The starting design was a nanobody (VHH) modelled against an Rrf2 family transcriptional regulator from Desulfovibrionales, which it met with all three CDR loops and part of its framework.

Target sequence: MKLSAKSRYASRILLDLALHNEGVPHRVNDISERTGITVPFIEQIIKPLKHAGMVASKRGAAGGHQLNRSAKDITLGDIVRVMEGSVELSACLSDPKLCGRTENCLTRAAWQRATDAMLRELDTITLAELAKGAPNCCQLAEDYFDRNQPL

Starting sequence: QVQLVESGGGLVQPGGSLRLSCAASGFTFDSPKMAASGWFRQAPGQGLEAVAAISRTERYIYYADSVKGRFTISRDNSKNTLYLQMNSLRAEDTAVYYCAARTRIEDPDYPGETYWGQGTLVTVSS

Here is the predicted structure of the unmutated complex.
């Protein structure tokens, strides 16, 4: 199982807002240049974050996006729940009718317990904690290496 | 084809200076497709460390805390070349230095590309 790109990029956008939280909205073009994410993709990601109350937006020439909660009150678990809807280690956790065999149904409680444990761990990681270790300009340096080296 | 070629590494005494260059071909650093470019380093037995980065429009510049005030990133778009000016060098700056450039993230499931150079060795020693 892996989290979607939406959860990863939502975390980066929220971290950008936390690092530059000056009490005013940030223009989407500035968020775009700092994160390296295109404006259309940022707007797509922000919609569910606004609906969940994590981001506030303002229209007009002085408008933009800003955090709507303290960064200490936003967790990776919160972000994952908003961006993924549901997080399961097995498909039959979200739809019991997909359990085609009795042994899969007998193990369902174990998969649910593992899923809950993963979400509890994500809930211990706050946006404020991440912001303490992050660079305060473009997030390029932290995001460039997810590949095996050598060059 | 895309290529990044670093130059300017070598042996230098503590307190000395070097300027690294990174010539790009197959793309331009100021292209609308680019997000940013920068310098990374890897000391023997260590992981990769980001050293400095500059956004496509040059509006945002990042330095690692360990190099702030000593290193300067810059870019010459007419030569399509990225630079790292390294002053007041210390033994702990000894590493292989890599140039990198990253395209913008446009697709949720295909997050663009990072281009890497081959690296240039900087040794700071008496």
């Amino acid at each position: 199982m892996k989290l979607s790109a939406k959860s990863r990029y939502a975390s980066r956008i929220l971290l950008d807002l936390a690092l530059h939280n000056e009490g005013v909205p940030h223009r989407v073009n500035d968020i775009s240049e700092r994160t390296g994410i295109t404006v259309p993709f940022i707007e797509q990601i922000i919609k569910p974050l606004k609906h969940a109350g994590m981001v506030a937006s303002k229209r007009g020439a002085a408008g933009g996006h800003q955090l709507n909660r303290s960064a200490k009150d936003i967790t990776l678990g919160d972000i994952v729940r908003v961006m993924e809807g549901s997080v399961e280690l097995s498909a039959c956790l979200s739809d019991p009718k997909l359990c085609g065999r009795t042994e899969n149904c007998l193990t369902r409680a174990a998969w649910q317990r593992a899923t809950d444990a993963m979400l509890r761990e994500l809930d211990t990681i706050t946006l404020a904690e991440l912001a303490k270790g992050a660079p305060n300009c473009c997030q390029l340096a932290e995001d460039y290496f997810d590949r095996n080296q050598p060059l | 084809q895309v290529q990044l070629v670093e130059s300017g590494g070598g042996l230098v005494q503590p307190g000395g200076s070097l300027r690294l260059s990174c010539a790009a071909s197959g793309f331009t650093f100021d292209s609308p497709k680019m997000a940013a470019s920068g310098w990374f380093r890897q000391a023997p037995g260590q992981g990769l460390e980001a050293v400095a980065a500059i956004s496509r429009t040059e509006r945002y510049i990042y330095y690692a805390d360990s190099v702030k005030g000593r290193f300067t990133i810059s870019r010459d778009n007419s030569k399509n070349t990225l630079y790292l000016q390294m002053n007041s060098l210390r033994a702990e700056d000894t590493a292989v230095y890599y140039c990198a450039a990253r395209t913008r993230i446009e697709d949720p499931d295909y997050p663009g590309e990072t281009y890497w150079g081959q690296g240039t060795l900087v040794t700071v020693s008496s």

The structures were computed, and every effect on binding is a prediction drawn from them, not a measurement. Numbering is sequential along each chain and follows no antibody scheme.

CDR2 sat on the target helix carrying D30, E33 and R34. CDR3 paired its backbone with the target's G36–T38 loop and reached target Y9 and F41, while the framework covered target A141, Y144 and F145. Each design was compared with the working design, the best up to that point.

The first design carried P108E, replacing a CDR3 proline that rested against target F41. It ranked higher and became the working design. The glutamate still met F41 and also reached target A5 and K6, so attraction to the positively charged lysine may have helped.

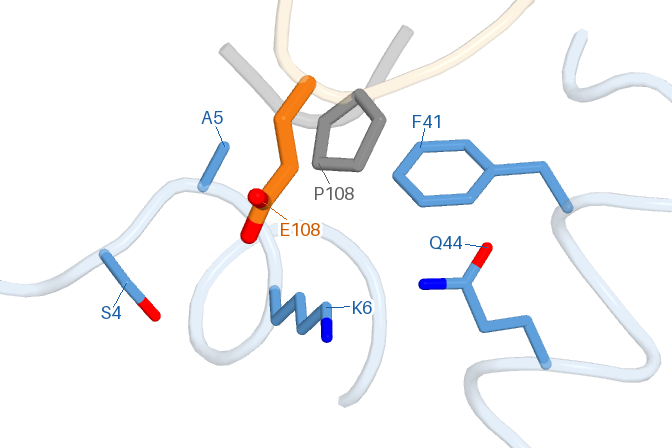
P108E is shown beside target A5, K6 and F41, with the old side chain gray, the new one orange and target residues blue. Dashes in these pictures mark polar contacts in a single prediction; the description keeps to bonds found in a majority of the models.

Next door, D107S replaced an aspartate that only grazed target F41. Predicted affinity increased, and the mutation was kept. Serine made just as little contact, but binder E108 gained a hydrogen bond to the backbone of target K6, and binder W116 reached target N148 and P150. The benefit was probably indirect, perhaps through the shape of the loop.

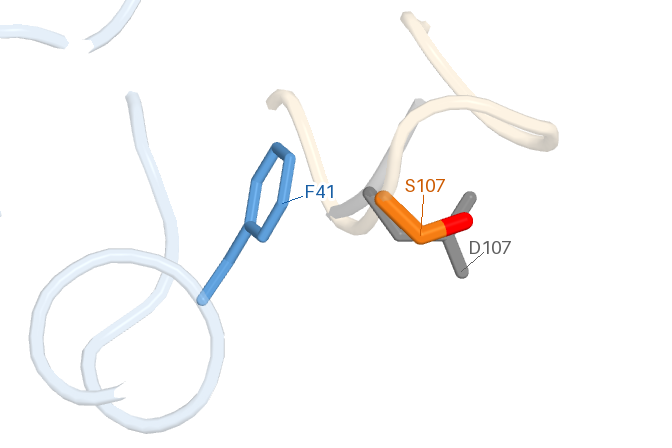
D107S is shown with target F41.

A101G removed a CDR3 methyl group that brushed target F145. The ranking was essentially unchanged, and alanine stayed. Glycine had no lasting contact, and binder Y60 and W116 lost hydrogen bonds to target D30 and N148, respectively, suggesting that these interactions mattered little.

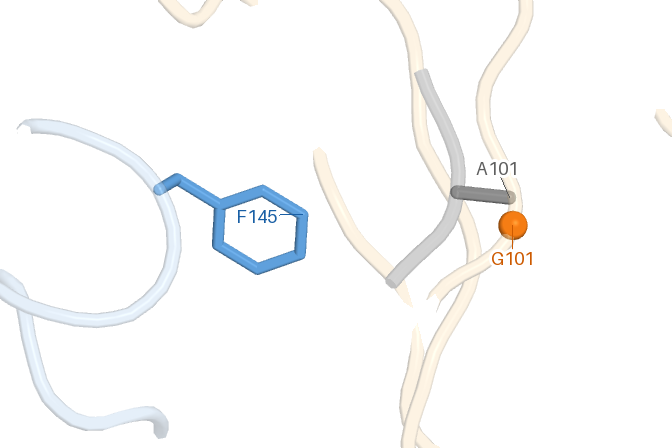
A101G is shown with target F145.

I105G removed a side chain that lay against target Y9, I37 and F41, at a position whose backbone hydrogen-bonded to target G36 and T38. The modelled interaction got weaker, so isoleucine was retained. The backbone bonds survived, but the side-chain packing was gone. New contacts from binder R102 to target Y9 and L140 apparently could not make up for leaving this hydrophobic patch unfilled.

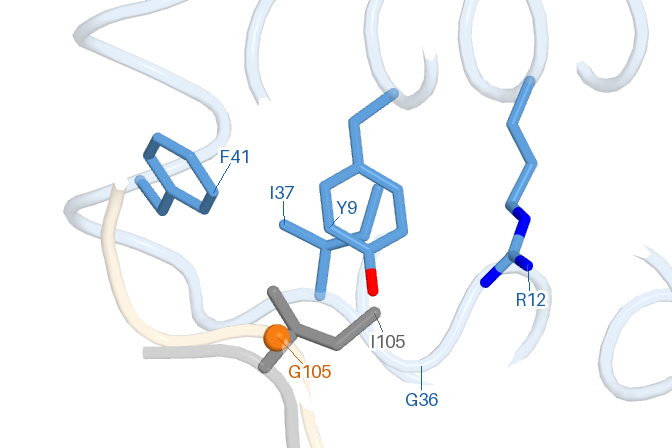
I105G appears among target Y9, G36, I37 and F41.

In CDR2, S55N enlarged a serine that touched and hydrogen-bonded to target E33. The predicted effect was neutral, and the working design stood. Asparagine also bonded to E33 and reached target L140. Binder R59 gained a salt bridge to E33 while binder T57 and Y60 each lost a hydrogen bond, so gains and losses may have cancelled.

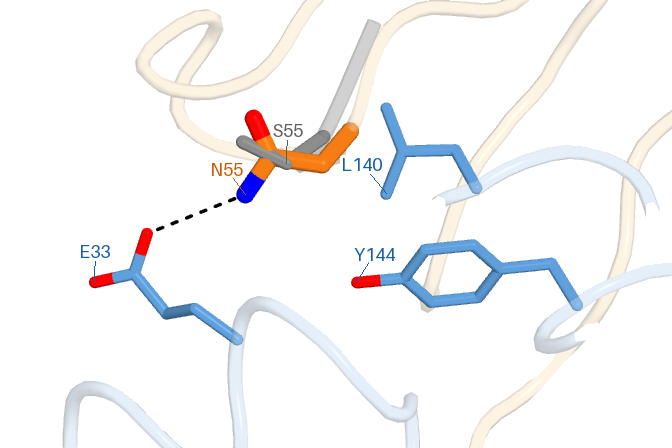
S55N is shown near target E33, L140 and Y144.

R102D/R104M replaced two CDR3 arginines. R102 had lain against target Y144 and F145 and bonded to the Y144 backbone, while R104 had bonded to target S32 and touched T38. The modelled interaction got stronger, and both mutations were carried forward. In a shifted pose, D102 met target L140 and hydrogen-bonded to the backbone of target A141, and M104 lay along the G36–T38 loop. Binder A36, Y60 and Y62 also gained contacts with target C138, C137 and P135, respectively. A carboxylate suits a backbone amide, and flexible methionine can follow a loop's surface, but neither mutation could be credited alone.

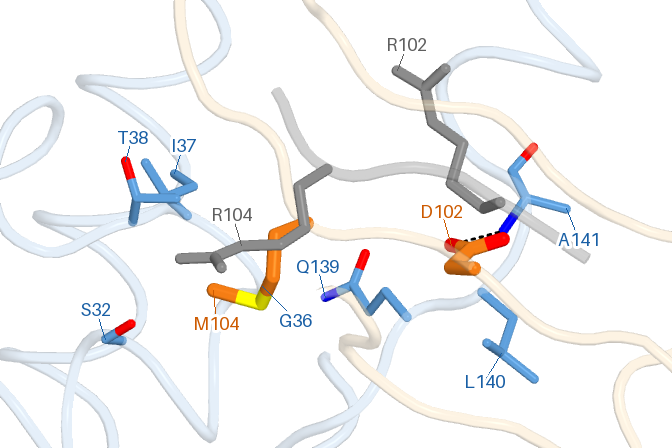
R102D/R104M is shown with target S32, G36–T38 and Q139–A141.

Y60H/E106L changed a CDR2 tyrosine that touched target E33, R34 and C137 and hydrogen-bonded to R34, along with a CDR3 glutamate that rested on target T38. Predicted affinity decreased sharply, and the pair was dropped. L106 still met T38, whereas H60 lost the hydrogen bond and the C137 contact, and neighbouring CDR2 contacts with E33 loosened. This pointed to the smaller ring at position 60, although the leucine may have contributed.

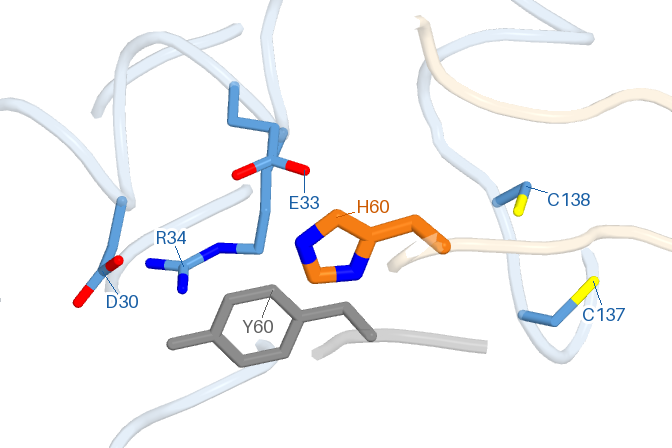
Y60H is shown near target D30, E33, R34 and C137.

Y60W/I105Y enlarged both that tyrosine and the isoleucine on target Y9, I37 and F41. This design ranked far lower and was set aside. Y105 kept the isoleucine's partners, while W60 gained target D30 but lost C137 and the R34 hydrogen bond. The pose shifted, giving up contacts with target P135 and C138. Added bulk at either position may have displaced the binder.

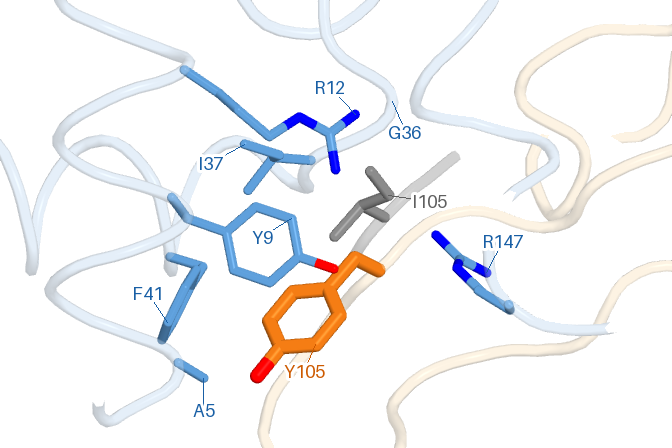
I105Y appears among target Y9, R12, I37 and F41.

In CDR1, A35G trimmed an alanine that sat against target G36. The predicted effect was negative, so alanine remained. Glycine made no steady contact, and the missing methyl group or a more flexible loop could explain the loss.

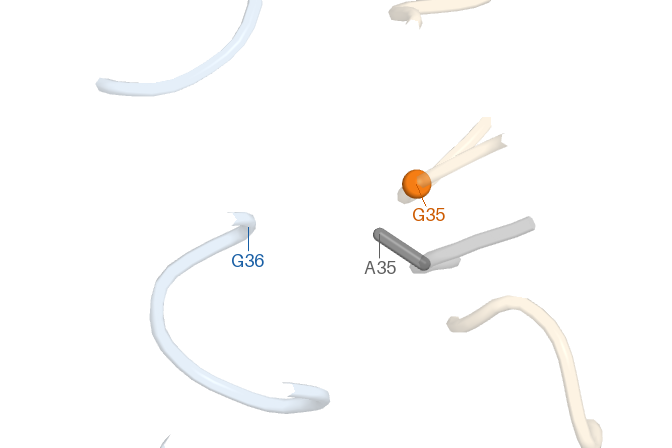
A35G is shown with target G36.

S55G/E108M replaced the serine bonded to target E33 and the glutamate lying against target K6. The design ranked lower and was not kept. M108 spread across target A5, K6, Y9 and F41, but G55 lost touch with the target. The broader packing apparently did not offset losing the hydrogen bond, the charge near K6, or both.

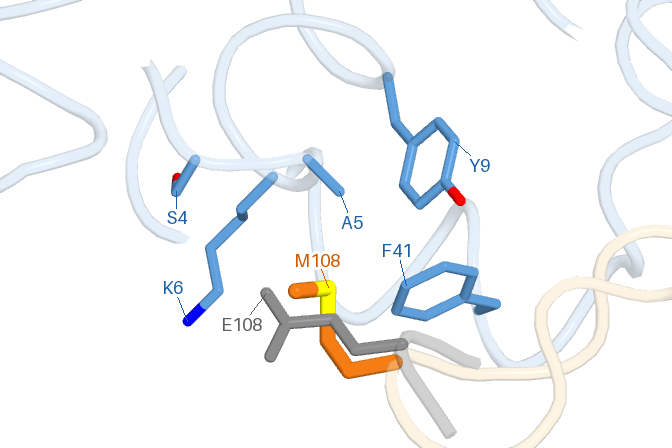
E108M is shown beside target A5, K6, Y9 and F41.

I105L moved the branch point of the side chain resting on target Y9, I37 and F41. Predicted affinity held steady, and isoleucine stayed. Leucine reproduced both the packing and the backbone bonds, suggesting that the patch accepted either aliphatic shape at this size.

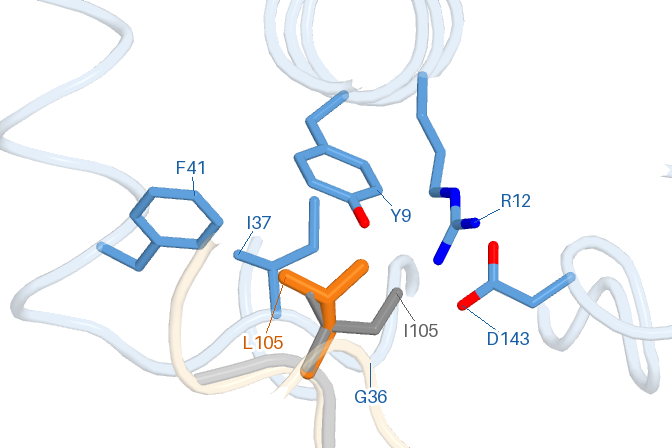
I105L appears among target Y9, G36, I37 and F41.

T57N altered a CDR2 threonine that hydrogen-bonded to target E33 through both backbone and side chain. It ranked level with the working design and was not adopted. Asparagine kept the backbone bond and the packing but lost the side-chain bond, which was perhaps dispensable or offset by binder R59 newly touching E33.

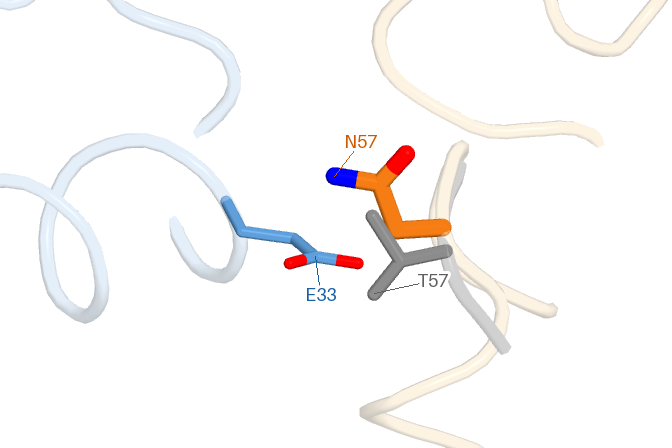
T57N is shown with target E33.

S55H put a ring in place of the small serine bonded to target E33. The modelled interaction became much weaker, and serine was retained. Histidine bonded to the E33 backbone instead and pressed against target R34 and L140. Binder T57 lost its backbone bond to E33, and binder A36 and Y60 lost their contacts with target C138 and C137. Since asparagine had been tolerated, the larger, rigid ring probably crowded the site.

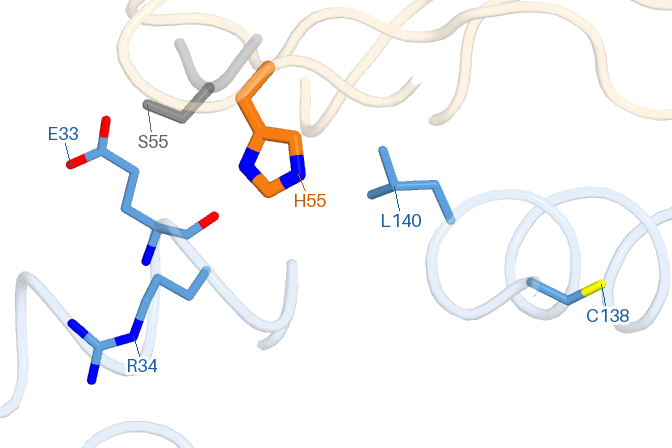
S55H is shown near target E33, R34, C138 and L140.

E108Y/P111Q changed the glutamate on target K6 and a CDR3 proline that skimmed target Y9 and D143. There was no clear predicted effect, so neither was carried forward. Y108 covered target A5, K6, Y9 and F41, and Q111 hydrogen-bonded to target R8 and Y9. Binder F40 and L48 both let go of target F145, however, which may have balanced those gains.

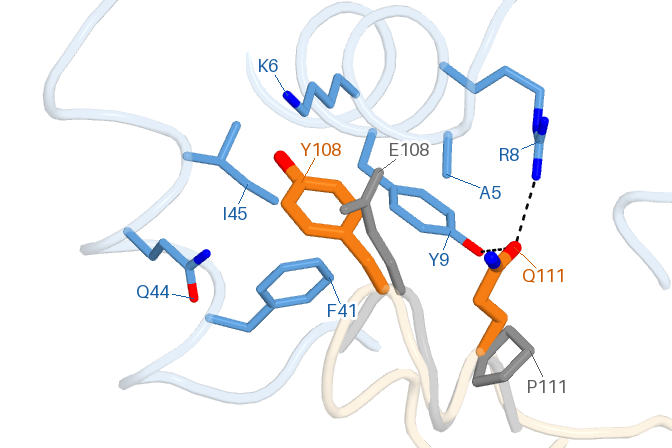
E108Y/P111Q is shown with target A5, K6, R8, Y9 and F41.

Y60P replaced the tyrosine spanning target E33, R34 and C137. The predicted effect was strongly negative, and the tyrosine stayed. Proline made no lasting contact, binder T57 lost its backbone bond to E33, and binder A53 left target L140. Loss of the aromatic ring and distortion of CDR2 by proline were both plausible causes.

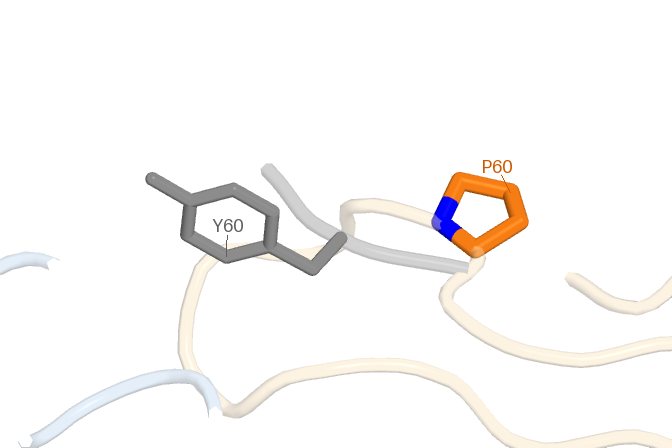
Y60P is shown with the old binder laid onto the new pose and no target residue close enough to be drawn.

The best design overall carried R102D/R104M/D107S/P108E. It ranked far higher than the start, and its interface was predicted with confidence.

Final sequence: QVQLVESGGGLVQPGGSLRLSCAASGFTFDSPKMAASGWFRQAPGQGLEAVAAISRTERYIYYADSVKGRFTISRDNSKNTLYLQMNSLRAEDTAVYYCAADTMIESEDYPGETYWGQGTLVTVSS

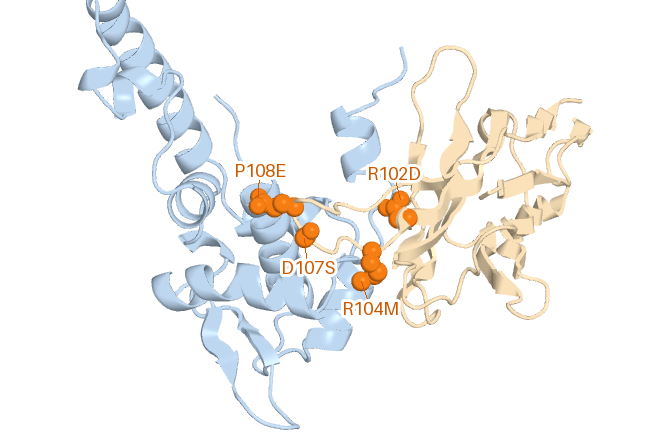
The whole final complex is shown with the target pale blue, the binder pale orange and the side chains that differ from the start as orange spheres.

Against this target, the predictions favored a CDR3 paired with the backbone of the target's G36–T38 loop, with isoleucine or leucine at binder position 105 covering target Y9, I37 and F41. They preferred aspartate at 102 and methionine at 104, as a pair, over arginines, along with serine at 107 and glutamate at 108 near target K6. Broader packing from position 108 brought no predicted gain in the combinations tried.

In CDR2, they favored tyrosine at 60 to bridge target R34 and C137, and a compact hydrogen-bonding residue at 55, serine or asparagine, facing target E33. Binder position 57 accepted threonine or asparagine, and framework F40, L48 and W116 supplied a hydrophobic face for the target's L140–F145 stretch. The changes to avoid, by these predictions, were glycine at binder position 35 or 105, histidine at 55, and replacement of Y60, since every design lacking that tyrosine ranked far lower.